Nanobody mutants against a Lachnospiraceae HPt domain-containing protein

The surface covered by the nanobody in this work lay mostly on helices of an HPt domain-containing protein from an unclassified Lachnospiraceae bacterium. It combined a long stretch near the C terminus with residues near the N terminus and a few from the middle of the chain, mixing charged, polar and nonpolar side chains. All structures and effects on binding described here were computed, and none was measured.

Target sequence, possibly a single domain of the protein: MTVQEFYEEVGGDYNDIMSRLRTEERIKKFAGMFTRDESYNTLIRCVNEGDADEAFRAAHTMKGMCQNMAFTRLYQSSHAITEILRGKDMDGAKQMLDTVTEDYNIVIAGIQKLLA

Starting nanobody (VHH) sequence: QVQLVESGGGLVQAGGSLRLSCAASGFISRTSVTAWYRQAPGKEREWVAAITKRSGRTRYADSVKGRFTISRDNAKNTVYLQMNSLKPEDTAVYYCNVFDVDLSGRQGSYWGQGTQVTVSA

Here is the predicted structure of the unmutated complex.
């Protein structure tokens, strides 16, 4: 799978990421680092525990990483849950978890196939 | 344990249509993603389309947009790929994939055995 096909699959912006990272080797490197980041796991745990402040920080971190990697689809759902958590709407955040997880699954599945 | 069975492949003339099915058995979480991939002889496997289980959101490769439609029947635990306006370049083995990360971060990736689609000029 090419890097361009990967970005098409996950709903990202290939032209943006190539303009900033310049090489497919660097894109693959940072994609691997994305899979090792703990922000998704922290977000899930903290929403389930009702820790609004830590959940917000995890969501905000994941949003920033998605922006850096040009993962546009996961960025949009990460941004939405970040704003819900900014307002401390924990029921809304729980309802949003499935959407965030669906988008996260798309990205992680794509990265695993890209780096195979 | 999840098992996937593809069906609906065959030989068709260019411009024709086929509908592929991917029937799943076993438990698949509501946050899973089902995708179709294809592999032509001597080429790498390429992504074609995907659909999410809960929200039903769809995505397509540029090469198939406007010609292929992915859909899901959750009652039958089955995903379909409607392929219209078929071209010889669509000739490949088509594979169904289910990718699932549960809310604890555990993941599973399941593949079917594939179904052959052959488009003659």

Residues were numbered sequentially along each chain, without an antibody numbering scheme. Every change was made in the nanobody, and each mutant was compared with the parent sequence, meaning the best design up to that point. The first parent was the starting nanobody, which could not be placed reliably on the target.

Mutant 1. R30L/T52H was predicted to bind more weakly than the parent sequence. It replaced a positive charge in CDR1 with a hydrophobic side chain and a small hydroxyl-bearing residue in CDR2 with an imidazole ring. Neither mutant nor parent had a dependable binding mode, so contacts could not explain the difference.

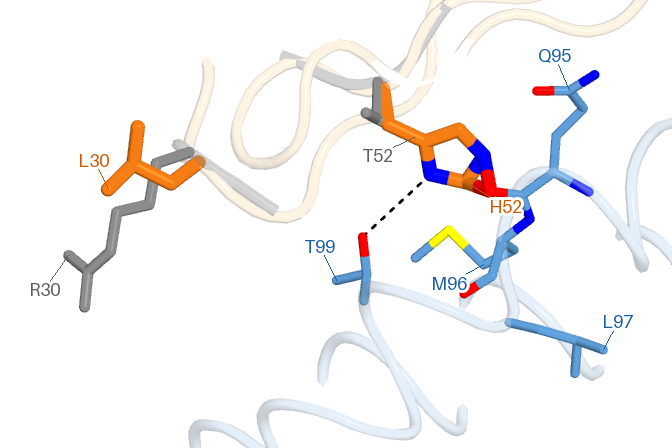
R30L/T52H near target Q95, M96, L97 and T99, with the parent overlaid on the mutant's pose, old side chains in gray, new ones in orange and target residues in blue. Each close-up shows one of several predicted models, with close polar atoms joined by dashes; only those that persist from model to model count as bonds in the text.

Mutant 2. T31S/D100E was predicted to weaken binding. Both changes were conservative, removing a methyl group in CDR1 and lengthening an acidic side chain in CDR3. The nanobody's position remained uncertain, and the loss could not be assigned to either change.

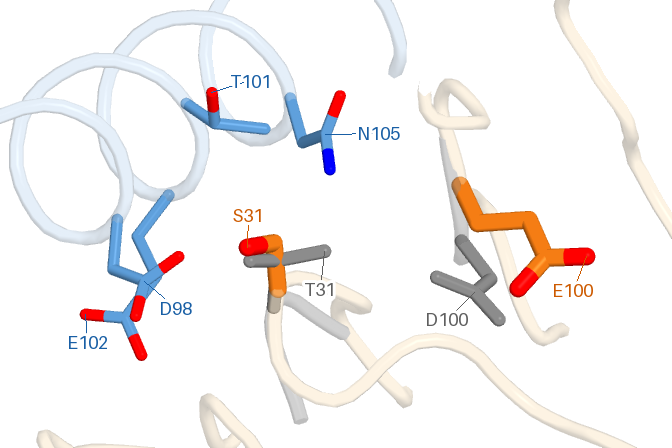
T31S/D100E with target D98, T101, E102 and N105.

Mutant 3. For R30A/Q107S, the prediction was weaker binding. Long polar side chains in CDR1 and CDR3 became short ones, with less reach for salt bridges or hydrogen bonds. There were no trustworthy contacts to show whether that reach mattered.

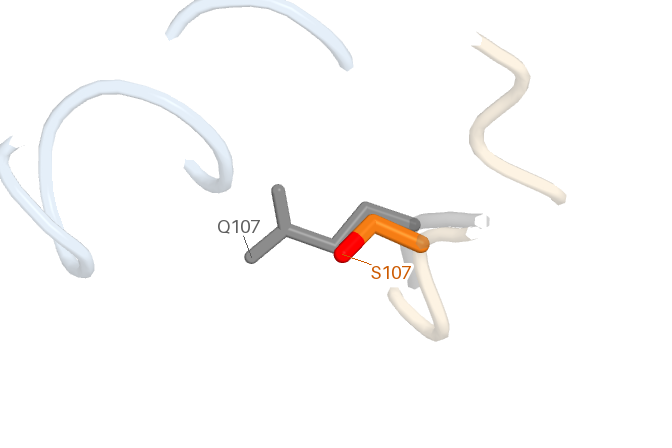
Q107S with the parent overlaid on the mutant's pose and no target residue close enough to be drawn.

Mutant 4. R54H/R59Y was predicted to bind more weakly. Two CDR2 arginines gave way to largely uncharged rings. Losing positive charge could be costly against a target rich in acidic residues, but without a settled pose this was only an inference.

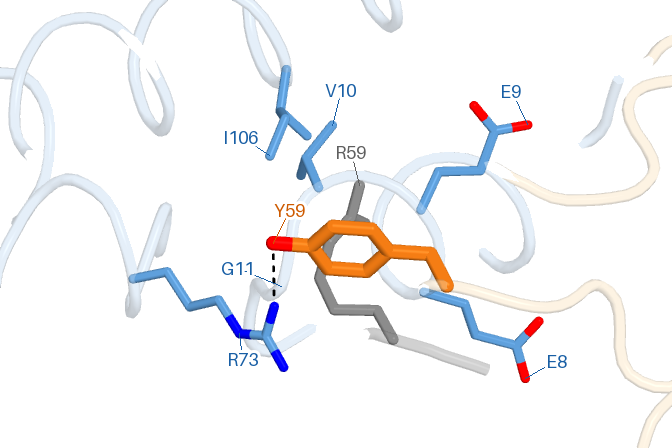
R59Y with target E8, E9, V10, G11, R73 and I106.

Mutant 5. The pair R59Y/V101F was predicted to weaken binding. It put aromatic rings in place of a CDR2 arginine and a CDR3 valine. Such rings can bury a good deal of surface, yet no convincing interface emerged to account for the result.

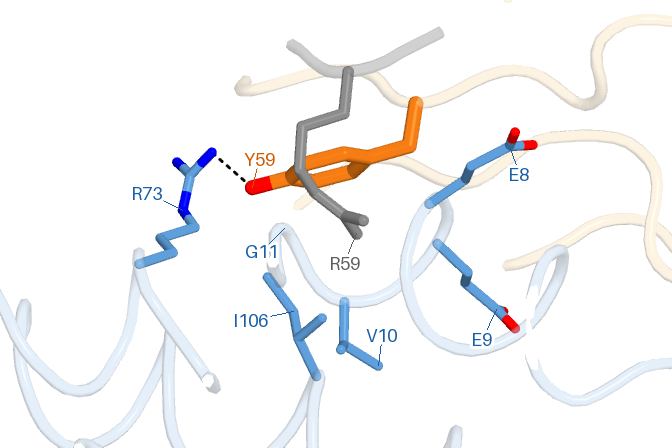
R59Y with target E8, E9, V10, G11, R73 and I106.

Mutant 6. S55G on its own was predicted to weaken binding. Glycine removed a hydroxyl from CDR2 and allowed the backbone more freedom. Either effect might have contributed, although the uncertain placement gave no way to tell.

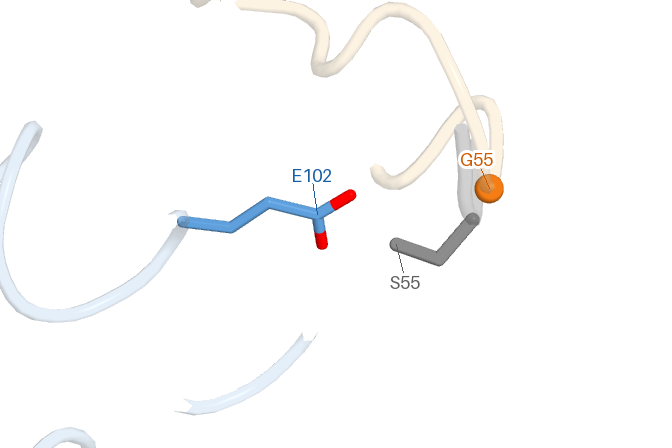
S55G beside target E102.

Mutant 7. With S55D, the nanobody was predicted to bind more weakly. Aspartate put a negative charge at the same CDR2 position, again without a reliable pose. Since glycine and aspartate had both fared worse, the small, neutral hydroxyl of serine may have been useful in itself.

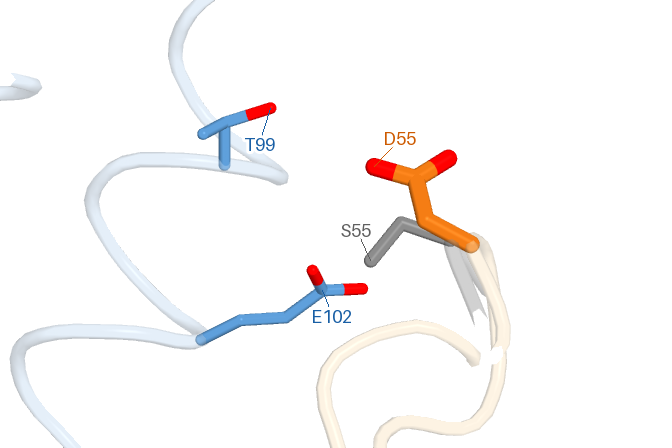
S55D with target T99 and E102.

Mutant 8. R57L was predicted to leave binding about the same. Whereas the parent's CDR2 arginine had no dependable contacts, the leucine lay against target R73. A neutral side chain can sit beside an arginine without charge repulsion, but this contact brought no clear overall gain, and the parent sequence was kept.

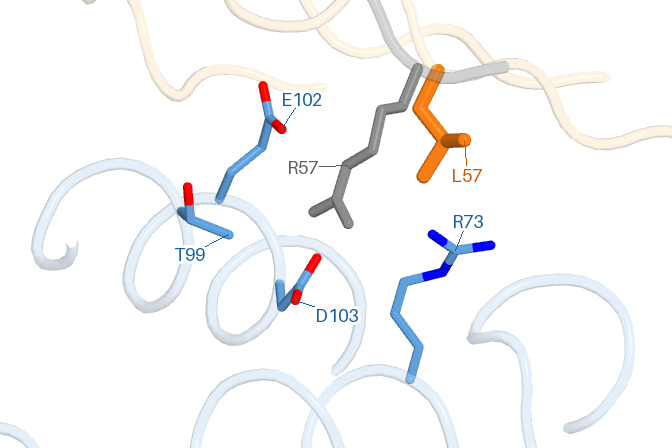
R57L with target R73, T99, E102 and D103.

Mutant 9. Weaker binding was predicted for R54K/G105R. The CDR2 change preserved the positive charge, while the CDR3 change added another in place of a flexible glycine. No well-defined complex explained the loss, but extra positive charge was evidently not sufficient to help.

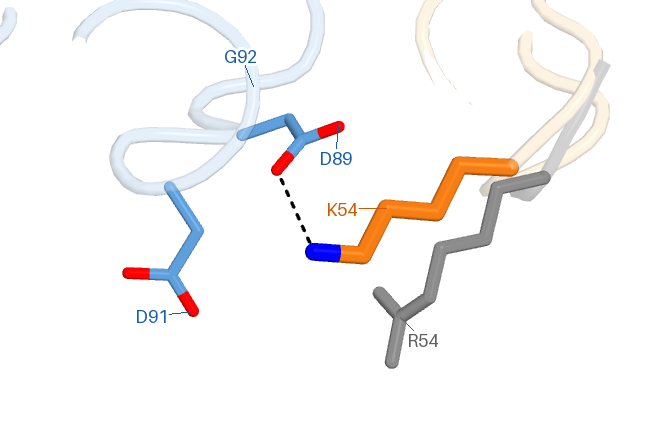
R54K near target D89, D91 and G92, with the parent overlaid on the mutant's pose.

Mutant 10. R30N/V33G was predicted to weaken binding. CDR1 lost both a charge and a branched hydrophobic side chain. The mutant was no easier to place than its parent, leaving the cause unresolved.

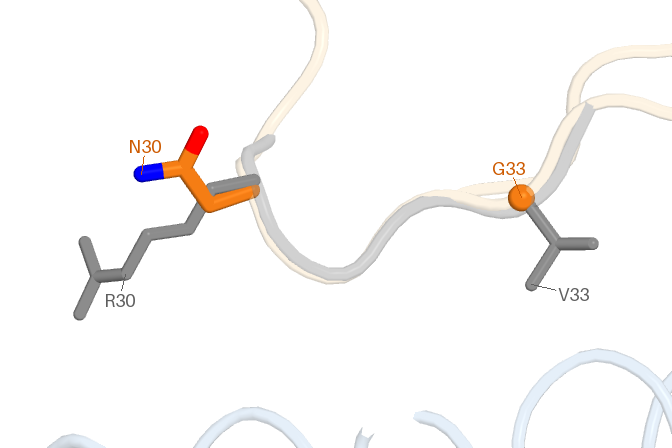
R30N/V33G with the parent overlaid on the mutant's pose and no target residue near enough to be drawn.

Mutant 11. The R30S/S55N mutant was predicted to bind more weakly. It shortened the CDR1 arginine and exchanged the CDR2 hydroxyl for a larger amide, with no interpretable contacts. Every mutant lacking nanobody R30 had fared worse, but each carried a second change, so the arginine's own contribution was unknown.

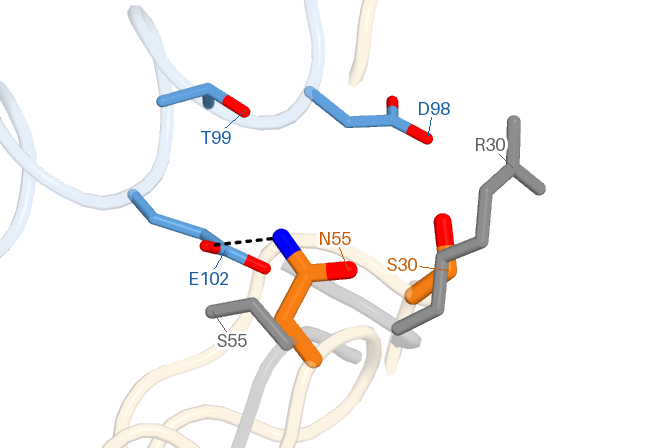
R30S/S55N with target D98, T99 and E102.

Mutant 12. D100V was predicted to weaken binding. A CDR3 carboxylate became a branched hydrophobic group, and the pose stayed undefined. Glutamate here had also accompanied a loss in mutant 2, so a preference for aspartate was possible, though no contact supported it.

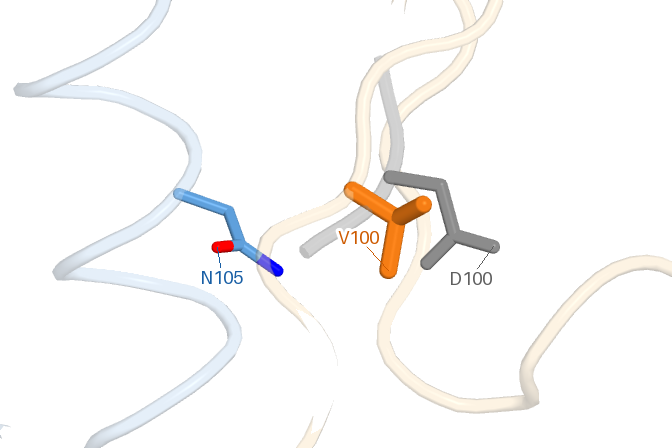
D100V beside target N105.

Mutant 13. The single change R59M was predicted to give weaker binding. Methionine kept a long, flexible side chain in CDR2 but lacked arginine's charge and hydrogen-bond donors. Together with the tyrosine mutants, this suggested a role for the guanidinium group, although no partner could be identified from these uncertain poses.

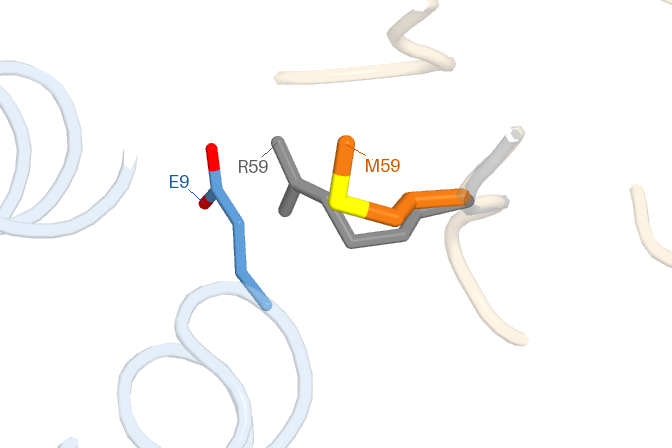
R59M near target E9, with the parent overlaid on the mutant's pose.

Mutant 14. V101R was predicted to bind more tightly. The parent's CDR3 valine had no reliable contacts, whereas the arginine packed against target Y40 and Y104, hydrogen-bonded to target N41, and used its backbone to hydrogen-bond to target N105. Arginine probably suited this patch because it could lie along aromatic rings and also reach a polar partner, a combination unavailable to valine or the phenylalanine of mutant 5. This mutant became the parent sequence.

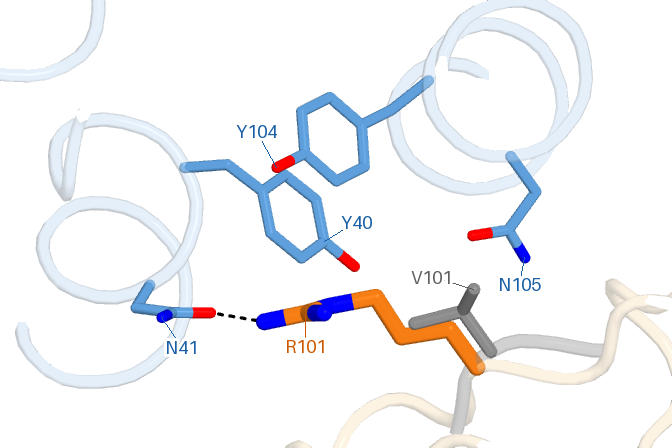
V101R with target Y40, N41, Y104 and N105.

Mutant 15. R59Y/N97E was predicted to bind much more weakly than the new parent. Nanobody R59 in CDR2 had hydrogen-bonded to the backbone of target E8, and nanobody N97 at the base of CDR3 to target K113. The mutant no longer had a credible pose, even though glutamate might in principle have paired with that lysine. The loss fitted the earlier results at position 59, but the two changes could not be separated.

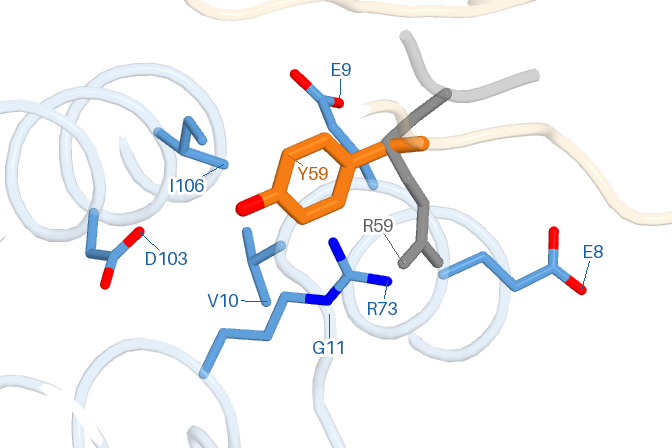
R59Y with target E8, E9, V10, G11, R73, D103 and I106.

Mutant 16. S55G/F99L was predicted to weaken binding greatly. In the parent, nanobody S55 had hydrogen-bonded to target E102 through both side chain and backbone, while F99 in CDR3 rested on target N105, I108, A109 and Q112. The mutant could not be placed with confidence. Glycine lacked the hydroxyl and leucine offered a smaller, nonplanar surface, so either change could have undermined the interface.

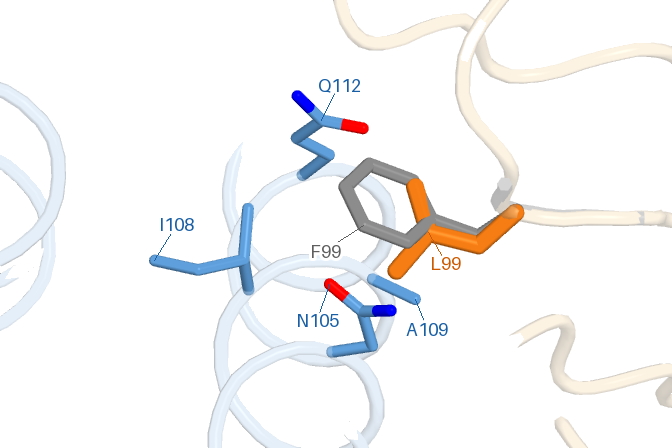
F99L with target N105, I108, A109 and Q112, the mutant overlaid on the parent's pose.

Mutant 17. N97W/S109N, both in CDR3, was predicted to strengthen binding greatly. Nanobody position 97 traded its hydrogen bond to target K113 for tryptophan packing on target A109. Nanobody S109 had only grazed target Q112, and the asparagine made no persistent contact. A large ring covering a small hydrophobic residue was a plausible source of the gain, but neither change was tested alone. Elsewhere, nanobody R54 exchanged its salt bridge with target E102 for a hydrogen bond from its backbone, nanobody R57 gained a hydrogen bond to the backbone of target T99, and nanobody Q107 gained one to target Q112. Nanobody R101 lost its contacts with target Y40 and N41. Both changes were carried into the parent sequence.

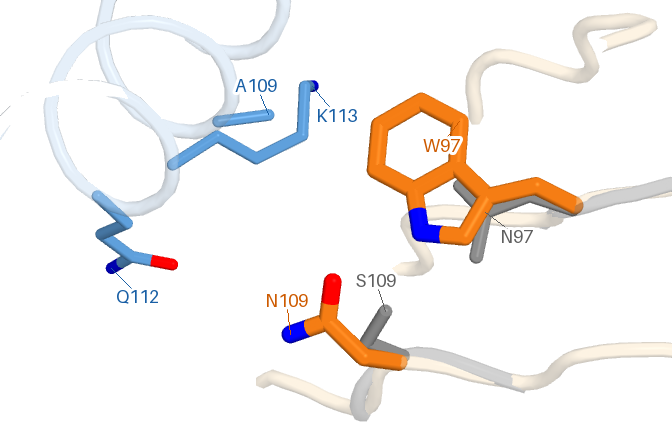
N97W/S109N with target A109, Q112 and K113, the parent overlaid on the mutant's pose.

Mutant 18. S55G/F99L, now made in the updated parent, was predicted to bind far more weakly. Nanobody S55 had still been hydrogen-bonded to target E102, and nanobody F99 had covered target N105, A109 and Q112. The mutant again lacked a dependable pose, suggesting that the nearby tryptophan could not make up for the missing hydroxyl, the missing ring, or both.

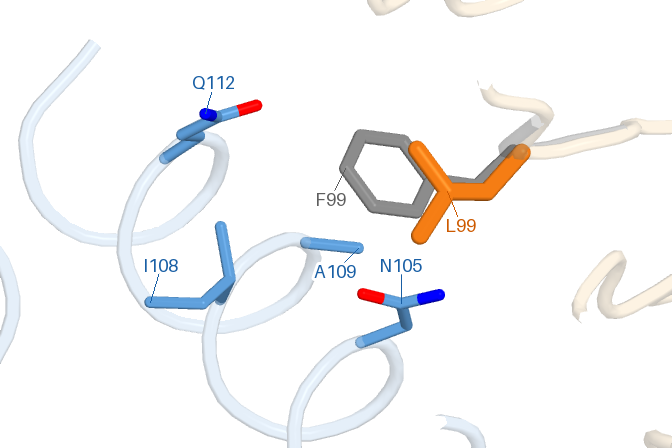
F99L with target N105, I108, A109 and Q112, the mutant overlaid on the parent's pose.

Mutant 19. A large weakening of binding was predicted for T31F/N109Y. Nanobody T31 in CDR1 had fitted against target D98 and T101, with its backbone hydrogen-bonded to target N105, while nanobody N109 in CDR3 had no lasting target contact. With both aromatic residues present, the binding mode became uncertain. Phenylalanine may have been too bulky for the threonine's place, although an effect of the tyrosine could not be excluded.

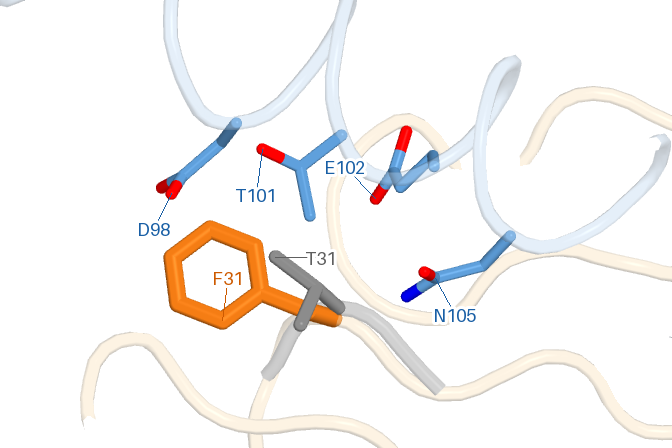
T31F with target D98, T101, E102 and N105, the mutant overlaid on the parent's pose.

The best design overall was mutant 17, which carried N97W/V101R/S109N relative to the start. It was predicted to bind much more tightly than the starting nanobody, and its interface was modelled with moderate confidence.

Final sequence: QVQLVESGGGLVQAGGSLRLSCAASGFISRTSVTAWYRQAPGKEREWVAAITKRSGRTRYADSVKGRFTISRDNAKNTVYLQMNSLKPEDTAVYYCWVFDRDLSGRQGNYWGQGTQVTVSA

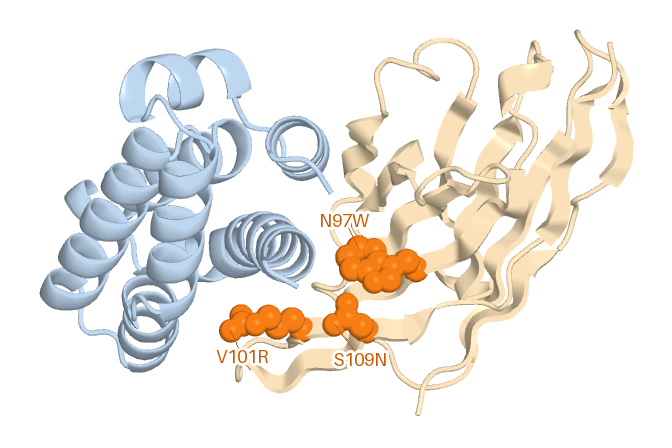
The final complex, with the target in pale blue, the nanobody in pale orange and the side chains that differ from the start as orange spheres.

Against this target, the predictions favored large side chains in CDR3, facing the C-terminal helix. Nanobody W97 covered target A109, and nanobody F99 lay across target N105, A109 and Q112. Arginine at nanobody position 101 was the only change predicted to help when made alone, and in the final model it packed on target N105 and hydrogen-bonded to it through the backbone. Nanobody V33 and L103 added packing on target I106 and T101, respectively.

Opposite the acidic residues, the predictions favored positive charges and neutral hydrogen-bond donors. Nanobody R30 and R54 formed salt bridges with target D98, nanobody R57 did so with target E102 and D103, and nanobody S55 hydrogen-bonded to target E102. Leucine was tolerated at position 57 in the starting nanobody. Nanobody R59 hydrogen-bonded to the backbone of target E9 and packed on target R73 and I106, although it and R57 both brought like charge close to target R73. The framework contributed too, with nanobody Y37 hydrogen-bonded to target E9 and K113 and nanobody W47 resting on target E8 and E9.

The predictions argued against glycine or aspartate at nanobody position 55, methionine at 59 and valine at 100, each tested alone. With less certainty, because the changes came in pairs, they also disfavored replacing nanobody R30, shrinking F99, or putting a bulky ring in place of the compact T31.